Edits to a minibinder against the DUF4116 domain-containing protein of Uabimicrobium amorphum

Target sequence: MSCMIVIACSPSQINLNEARSTDATAQDMEGYAQSDDPLLRESTAGNPNTPVSILEKLAKDQDEAVRRAVAENPNTTAAILQQLASDESWIVRDVVAFHENTDENTLRKLAEDSQYEVRLTVADNSKTPTDTLEKLSQDGNEEVQSLATKNLQMRK

Starting binder, 67 residues: MTEEEILERYEGPERHAFRQLLRYGEPSYLARQAIDELARSGDPEAREAAEILERAYQEALERLRAR

Modelled complex:
Amino acid sequence: MSCMIVIACSPSQINLNEARSTDATAQDMEGYAQSDDPLLRESTAGNPNTPVSILEKLAKDQDEAVRRAVAENPNTTAAILQQLASDESWIVRDVVAFHENTDENTLRKLAEDSQYEVRLTVADNSKTPTDTLEKLSQDGNEEVQSLATKNLQMRK
Amino acid sequence: MTEEEILERYEGPERHAFRQLLRYGEPSYLARQAIDELARSGDPEAREAAEILERAYQEALERLRAR
């Protein structure tokens, strides 16, 4: 029995350079986001032209590097960032604490994060609500406390 | 140029990625892209920063491989 006639041509060998390209189309990126190769999924997550619908999918990716790249993407929405604020990786939560699209309620949550590095990033975020910054100025971690105190004073 | 000077010279998401790299040894997609962009710059100071960051990036990768 021969299967040569039924050989499905691989759609295309998906290339990391194409996934990183600002010229890649949304249709191309849907294919990259479904790749078995986590590097291709990560490159897709980091591409500034990747549609939000694809970022929503990649925000649930099993690979931490992929989820981190979603959190780093400038077009990631406040809703996606709110989801990533509960990520198991504190590095991902730290990127969320930094991101300009992270909303105030998410920053309030991250101000109580178990990892002091995340709380430090919240204290440094200009969008952090003043009452949250006041709480961080009483933080048990000396670096968080000092930065929050400094930034609270600069607001006055 | 020192690592502290790099963090003072840059801002925004690239600075945050460089901080994660330099302070926590965490290489990232954004750091990789930002280093490549600095390496292609016509500005000698940007290229110097790229060399320092590249060394930190490779050291971070080496530590991850050792684990």

All structures and binding outcomes described here were predicted by computation, and none was measured.

1. The first variant carried Glu26Asp/Tyr29Arg, and its predicted hold on the target was far looser. In the starting design, the binder's loop residue Glu26 formed a salt bridge with target Arg68 and lay against Ile91, while Tyr29, in the third helix, rested on target Glu42, Ser43 and Gly46. The variant had no reliable bound structure. Aspartate has a shorter reach than glutamate, and arginine may have been repelled by the target's nearby Arg20, but the two effects could not be separated. The starting design remained the parent.

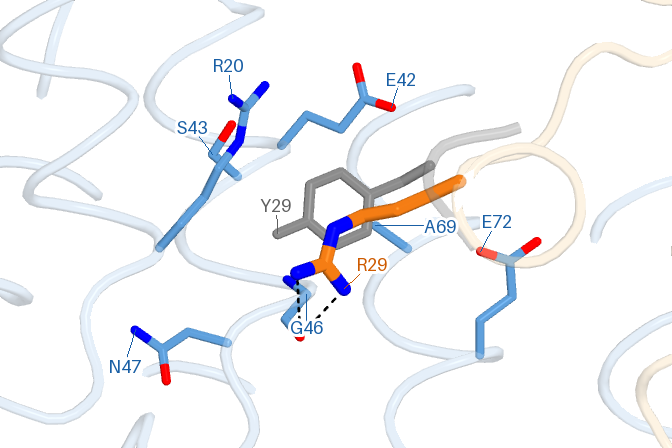
Tyr29Arg near target Arg20, Glu42, Ser43 and Gly46, with the old side chain in gray, the new one in orange and target residues in blue. Here and below, any dashes link polar atoms that lie close in one sampled model; the text counts only contacts that most of the models share.

2. With Glu3Asp, modelled binding held about steady. This position in the binder's first helix made no lasting contact with the target as either residue. Shortening an acidic side chain away from the interface apparently mattered little, and the parent was retained.

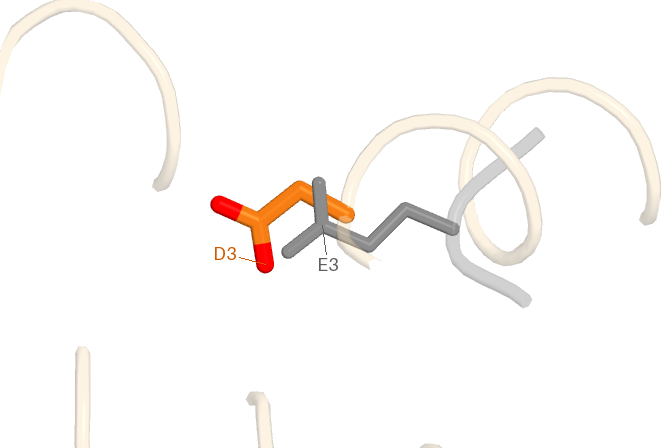
Glu3Asp, with no target residue close enough to be drawn.

3. For Gln20Leu/Tyr29Asp, the computed verdict was roughly neutral. Gln20, in the binder's second helix, had touched target Ile91 and hydrogen-bonded to Asp94; leucine gave up that bond and leaned on Ile91 and Arg68. Asp29 lost the tyrosine's contacts with Ser43 and Gly46, but kept touching Glu42, made a backbone hydrogen bond to it and formed a salt bridge with target Arg20. Elsewhere, binder Glu26 traded its salt bridge to Arg68 for a backbone hydrogen bond, Pro13 left target Phe98, and His16 no longer pressed against Asp94. Gains and losses may have cancelled, and neither edit was carried forward.

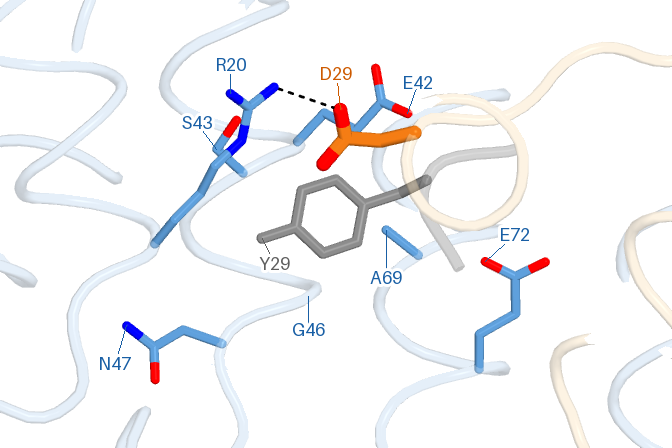
Tyr29Asp beside target Arg20, Glu42, Ser43 and Gly46.

4. The Leu30Trp variant was predicted to bind about as well as the parent. Leu30, in the binder's third helix, lay against target Glu72 and hydrogen-bonded to it through its own backbone. Tryptophan preserved both interactions and added a hydrogen bond to the backbone of Glu72. The site evidently had room for a large ring, but the extra bond brought no clear benefit, and leucine stayed.

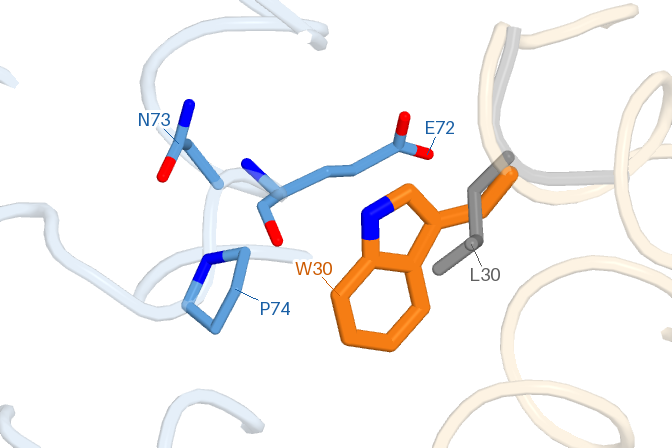
Leu30Trp next to target Glu72, Asn73 and Pro74.

5. The calculations indicated that Gln20Arg/Tyr29Leu strongly disfavored complex formation. No dependable placement of the binder emerged, so its new contacts were unknown. Arginine put a long, positive side chain where glutamine had met target Ile91 and Asp94, close to the positive Arg68. Leucine removed the ring that had covered Glu42, Ser43 and Gly46. Either edit could have been responsible, and both were discarded.

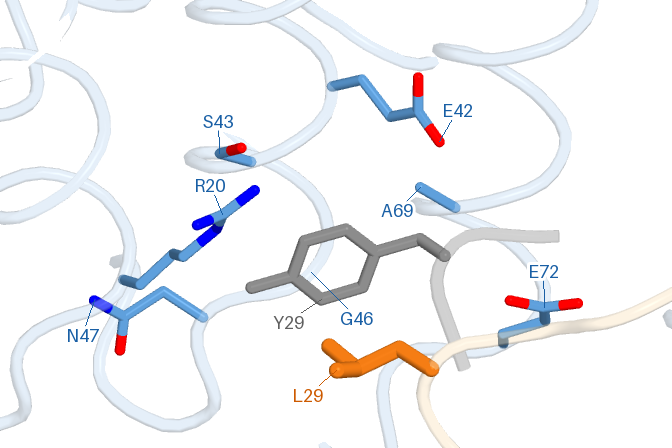
Tyr29Leu near target Glu42, Ser43 and Gly46.

6. Tyr24Lys gave a binder that was likely, by prediction, to be much looser than the parent. Tyr24, in the second helix, had rested against target Trp90 and Glu117. Lysine might in principle have paired with that glutamate, yet the variant had no credible bound arrangement. Because this edit stood alone, it suggested that the broad aromatic surface against Trp90 was worth more than a possible charge pair. The parent kept its tyrosine.

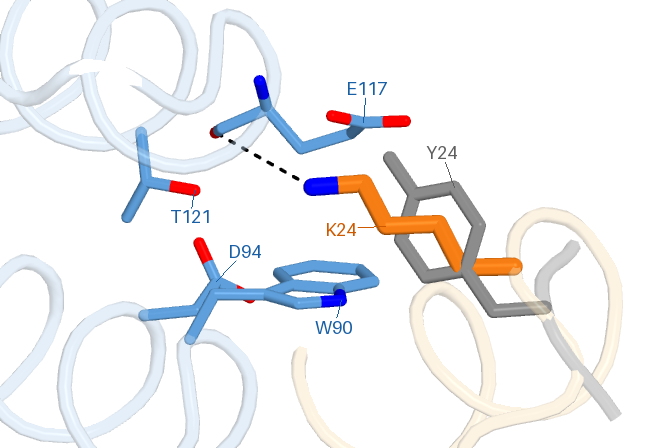
Tyr24Lys among target Trp90, Asp94, Glu117 and Thr121.

7. The next edit was Glu14Asp, and the predicted hold on the target became tighter. Neither glutamate nor aspartate at this position in the binder's second helix touched the target consistently, so the contacts did not explain the gain. An effect on the start of the helix was possible but not shown. This variant became the parent.

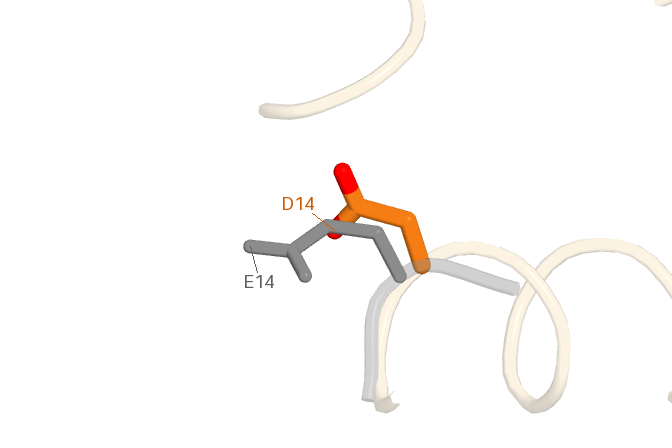
Glu14Asp, with no target residue near enough to appear.

8. With Gly12Ser/Tyr24Met, modelled binding dropped sharply. The binder's loop residue Gly12 had only grazed target Phe98, whereas Tyr24 had sat against Trp90 and Glu117. The variant could not be placed on the target with confidence. Methionine is hydrophobic but lacks a flat ring, so the loss agreed with the reading of Tyr24Lys, although replacing a flexible loop glycine could also have contributed. Neither edit was kept.

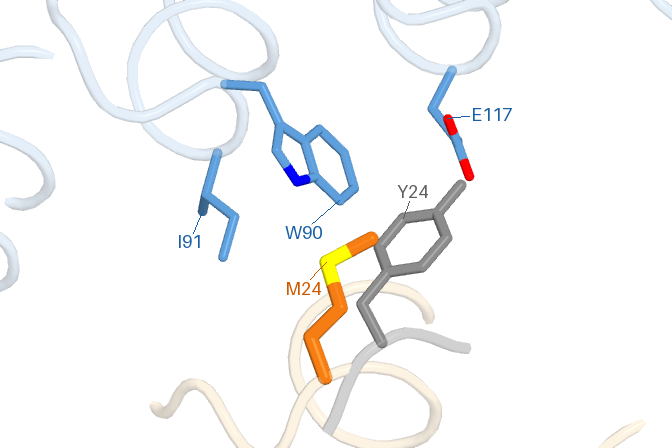
Tyr24Met beside target Trp90, Ile91 and Glu117.

9. For Gln20Asn/Tyr29Phe, the computed verdict was strongly unfavorable. In this parent, binder Gln20 touched target Ile91 and hydrogen-bonded to both its backbone and Asp94, while Tyr29 contacted target Arg20, Glu42, Ser43 and Gly46. Both edits looked conservative, one shortening an amide side chain and the other removing a hydroxyl, yet no trustworthy complex resulted. Lost reach at position 20 or lost polarity at 29 could have accounted for this. The parent was unchanged.

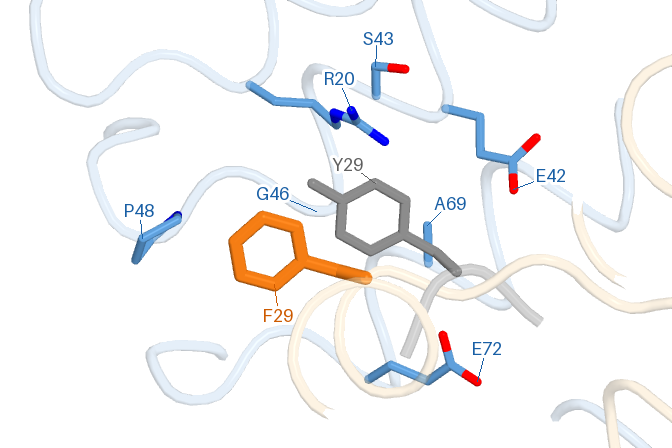
Tyr29Phe near target Arg20, Glu42, Ser43 and Gly46.

10. The Gln20Leu/Glu37Asp/Leu61Glu variant was predicted to bind more strongly than the parent. Binder Leu20 kept the contact with target Ile91 without the glutamine's hydrogen bonds. Positions 37 and 61, in the third and fourth helices, had no persistent target contact before or after. Elsewhere, binder Tyr24 gained a hydrogen bond to Glu117 and Glu26 a backbone hydrogen bond to Arg68, while His16 lost its packing against Asp94 and Val95. Leucine plausibly suited the nonpolar Ile91, but no edit could be credited individually. All three were carried forward in the new parent.

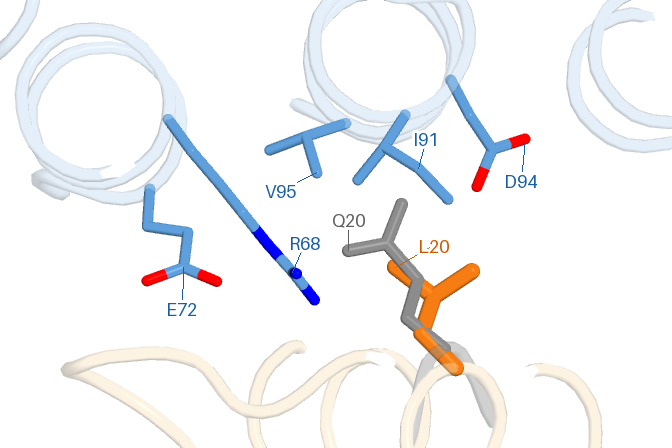
Gln20Leu among target Arg68, Ile91, Asp94 and Val95.

11. The calculations indicated that Arg19Met/Ala66Ser favored complex formation. Arg19, in the binder's second helix, had just brushed target Leu120, and methionine made no sustained contact. Position 66, at the end of the fourth helix, had none as either alanine or serine. No new interaction accounted for the improvement, and it could not be assigned to either edit. The pair was kept, making this variant the parent.

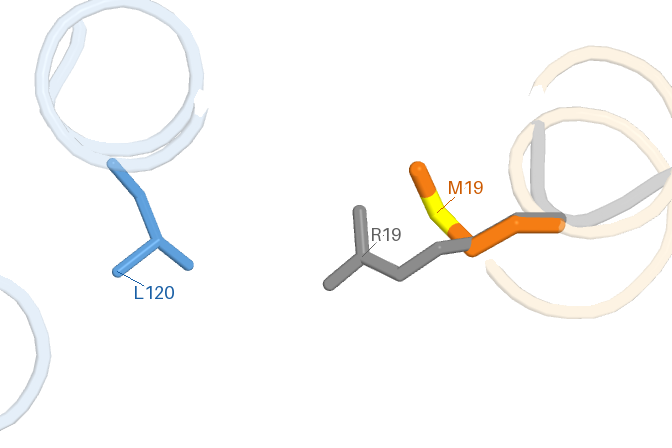
Arg19Met near target Leu120.

12. Glu26Ser left the binder likely much looser than the parent, according to the prediction. Binder Glu26 had held target Arg68 through a salt bridge and a backbone hydrogen bond and had touched Ile91, despite lying near the like-charged Glu64. Serine made only a hydrogen bond to Arg68, and the binder shifted. Its Leu20 lost Ile91, Ser28 lost its packing on Arg68, and Tyr29 left Glu42 and reached Pro48. New contacts from binder Arg65 to target Leu39, and a salt bridge from Arg67 to target Asp63, did not compensate. The long acidic side chain therefore seemed to help position the binder, and it was retained.

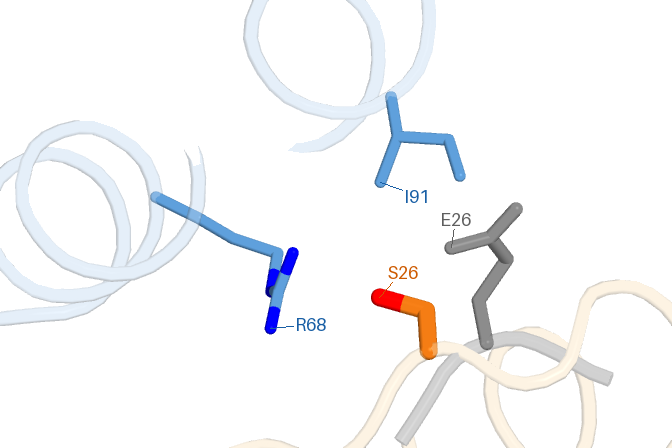
Glu26Ser beside target Arg68 and Ile91.

13. The edit Leu64Ala made the predicted hold neither appreciably tighter nor looser. This position in the binder's fourth helix had no regular contact with the target in either form. The larger hydrophobic side chain appeared dispensable for binding, but removing it offered no advantage, so the parent stood.

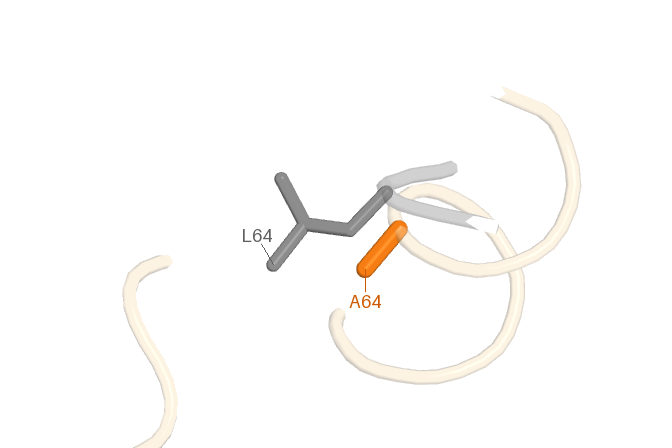
Leu64Ala, with no target residue within range to be drawn.

14. With Leu20Ile/Tyr29Phe/Leu30Met, modelled binding fell steeply. Binder Ile20 still touched target Ile91. Phe29 kept Ser43 and Gly46 and reached Asn47, but lost both the packing and the backbone hydrogen bond with Glu42. Met30 lay against Glu72 without the backbone hydrogen bond that Leu30 had made. Binder Glu26 also lost its backbone bond to Arg68, and Ser28 its packing there. The loop and adjoining helix thus seemed less well seated. Tyr29Phe had now appeared in two much weaker variants, though never alone. None of the edits was adopted.

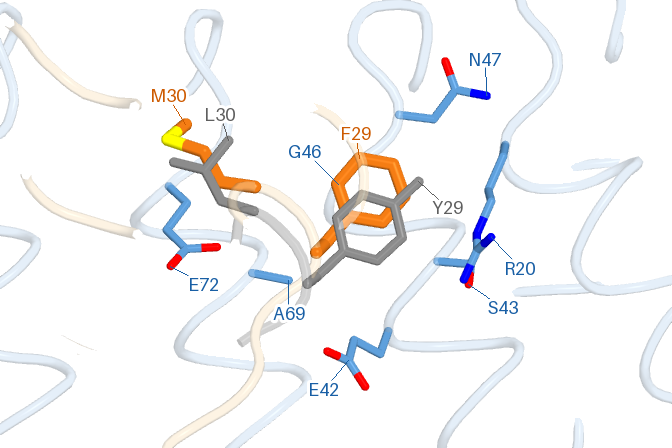
Tyr29Phe/Leu30Met near target Glu42, Ser43, Gly46, Asn47 and Glu72.

15. For Leu20Tyr, the computed verdict was heavily unfavorable. Binder Leu20 had nestled against target Ile91, and with tyrosine no convincing bound structure was found. A likely explanation was that the space bordered by Arg68, Ile91 and Asp94 accommodated glutamine or leucine but not a large, rigid ring. Leucine was retained.

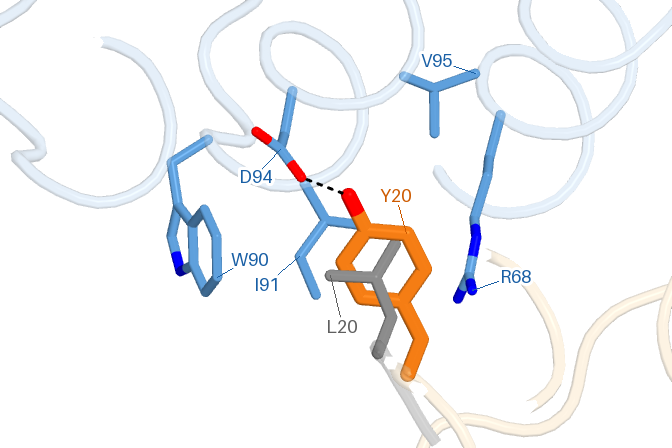
Leu20Tyr among target Arg68, Trp90, Ile91, Asp94 and Val95.

16. The Leu20Phe/Tyr24Leu/Pro27Ser variant was predicted to be a far weaker binder than the parent, and its position on the target was uncertain. It put a ring where Leu20 had met target Ile91, and removed the ring that had met Trp90 and Glu117. It also replaced the loop proline, whose backbone had hydrogen-bonded to Arg68, with a more flexible residue. The first two edits resembled earlier losses, but their shares and that of Pro27Ser were unresolved. The parent stayed in place.

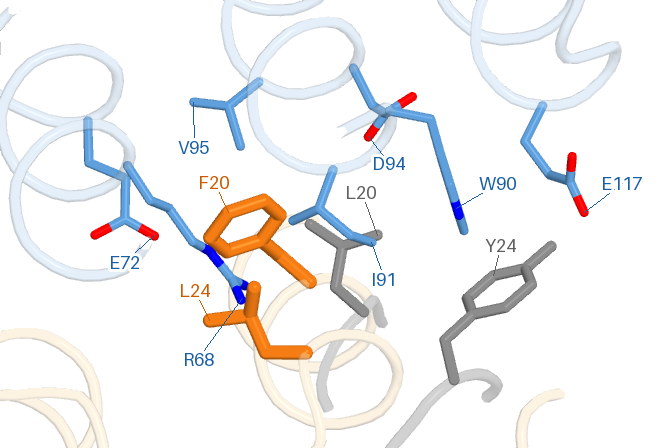
Leu20Phe/Tyr24Leu laid onto the parent's pose, near target Arg68, Trp90, Ile91 and Glu117.

17. The calculations indicated that Glu26Gln/Tyr29Met disfavored complex formation. Binder Gln26 kept the backbone hydrogen bond to target Arg68 and the contact with Ile91, but losing the charge removed both the salt bridge and the potential repulsion from Glu64. Met29 preserved the interactions with Glu42 and Ser43 but no longer covered Gly46. Binder Ser28 gained a hydrogen bond to Arg68, while Leu30 lost its backbone bond to Glu72. The decline was milder than with Glu26Ser, perhaps because glutamine preserved the side chain's length, although the second edit blurred that comparison. Neither edit was kept.

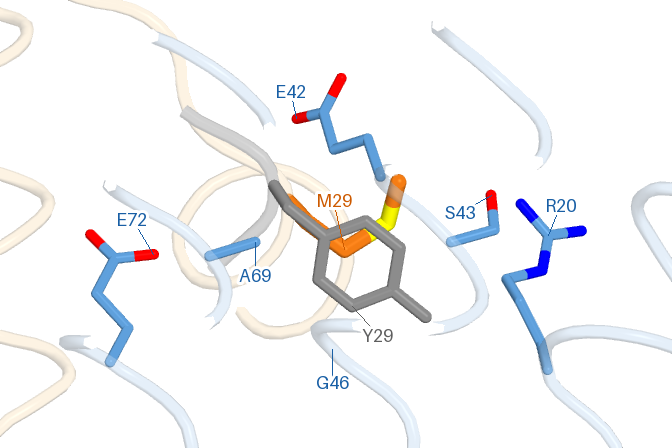
Tyr29Met near target Glu42, Ser43 and Gly46.

The best design overall was variant 11, which carried Glu14Asp/Arg19Met/Gln20Leu/Glu37Asp/Leu61Glu/Ala66Ser. It was predicted to bind far better than the starting design, with a confidently modelled interface.

Final sequence: MTEEEILERYEGPDRHAFMLLLRYGEPSYLARQAIDDLARSGDPEAREAAEILERAYQEAEERLRSR

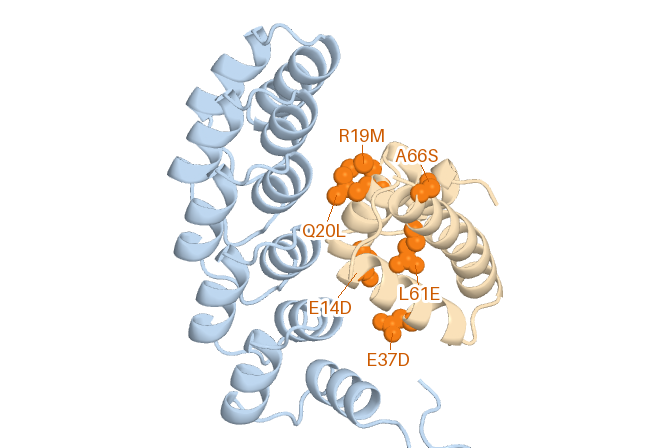
The final complex, with the target in pale blue, the binder in pale orange and the side chains that differ from the start as orange spheres.

The predictions favored a binder that met the target's helices with its second helix, the following loop and the start of its third helix. Along the second helix, Pro13 and His16 lay against target Phe98, and His16 hydrogen-bonded to Asp94; neither was edited. Position 20 was best served by a medium-sized side chain against Ile91, with leucine in the best design, and position 24 by tyrosine against Trp90 and Glu117. In the loop, the predictions favored a long acidic residue at 26 facing Arg68, supported by the Pro27 backbone and by Ser28, which also hydrogen-bonded to Glu72. Tyrosine remained the choice at 29, over Glu42, Ser43 and Gly46, although aspartate paired with target Arg20 was tolerated alongside Gln20Leu. Position 30 accepted leucine or tryptophan, each with a backbone hydrogen bond to Glu72.

The clearest things to avoid, from single edits, were tyrosine at 20, lysine at 24 and serine at 26. Combined edits also cautioned against other large rings at 20, other non-aromatic residues at 24, a shorter or uncharged residue at 26, and nonpolar or positive replacements at 29. Five of the six retained edits had no steady target contact, so the predictions favored preserving the central contacts while exploring the positions around them.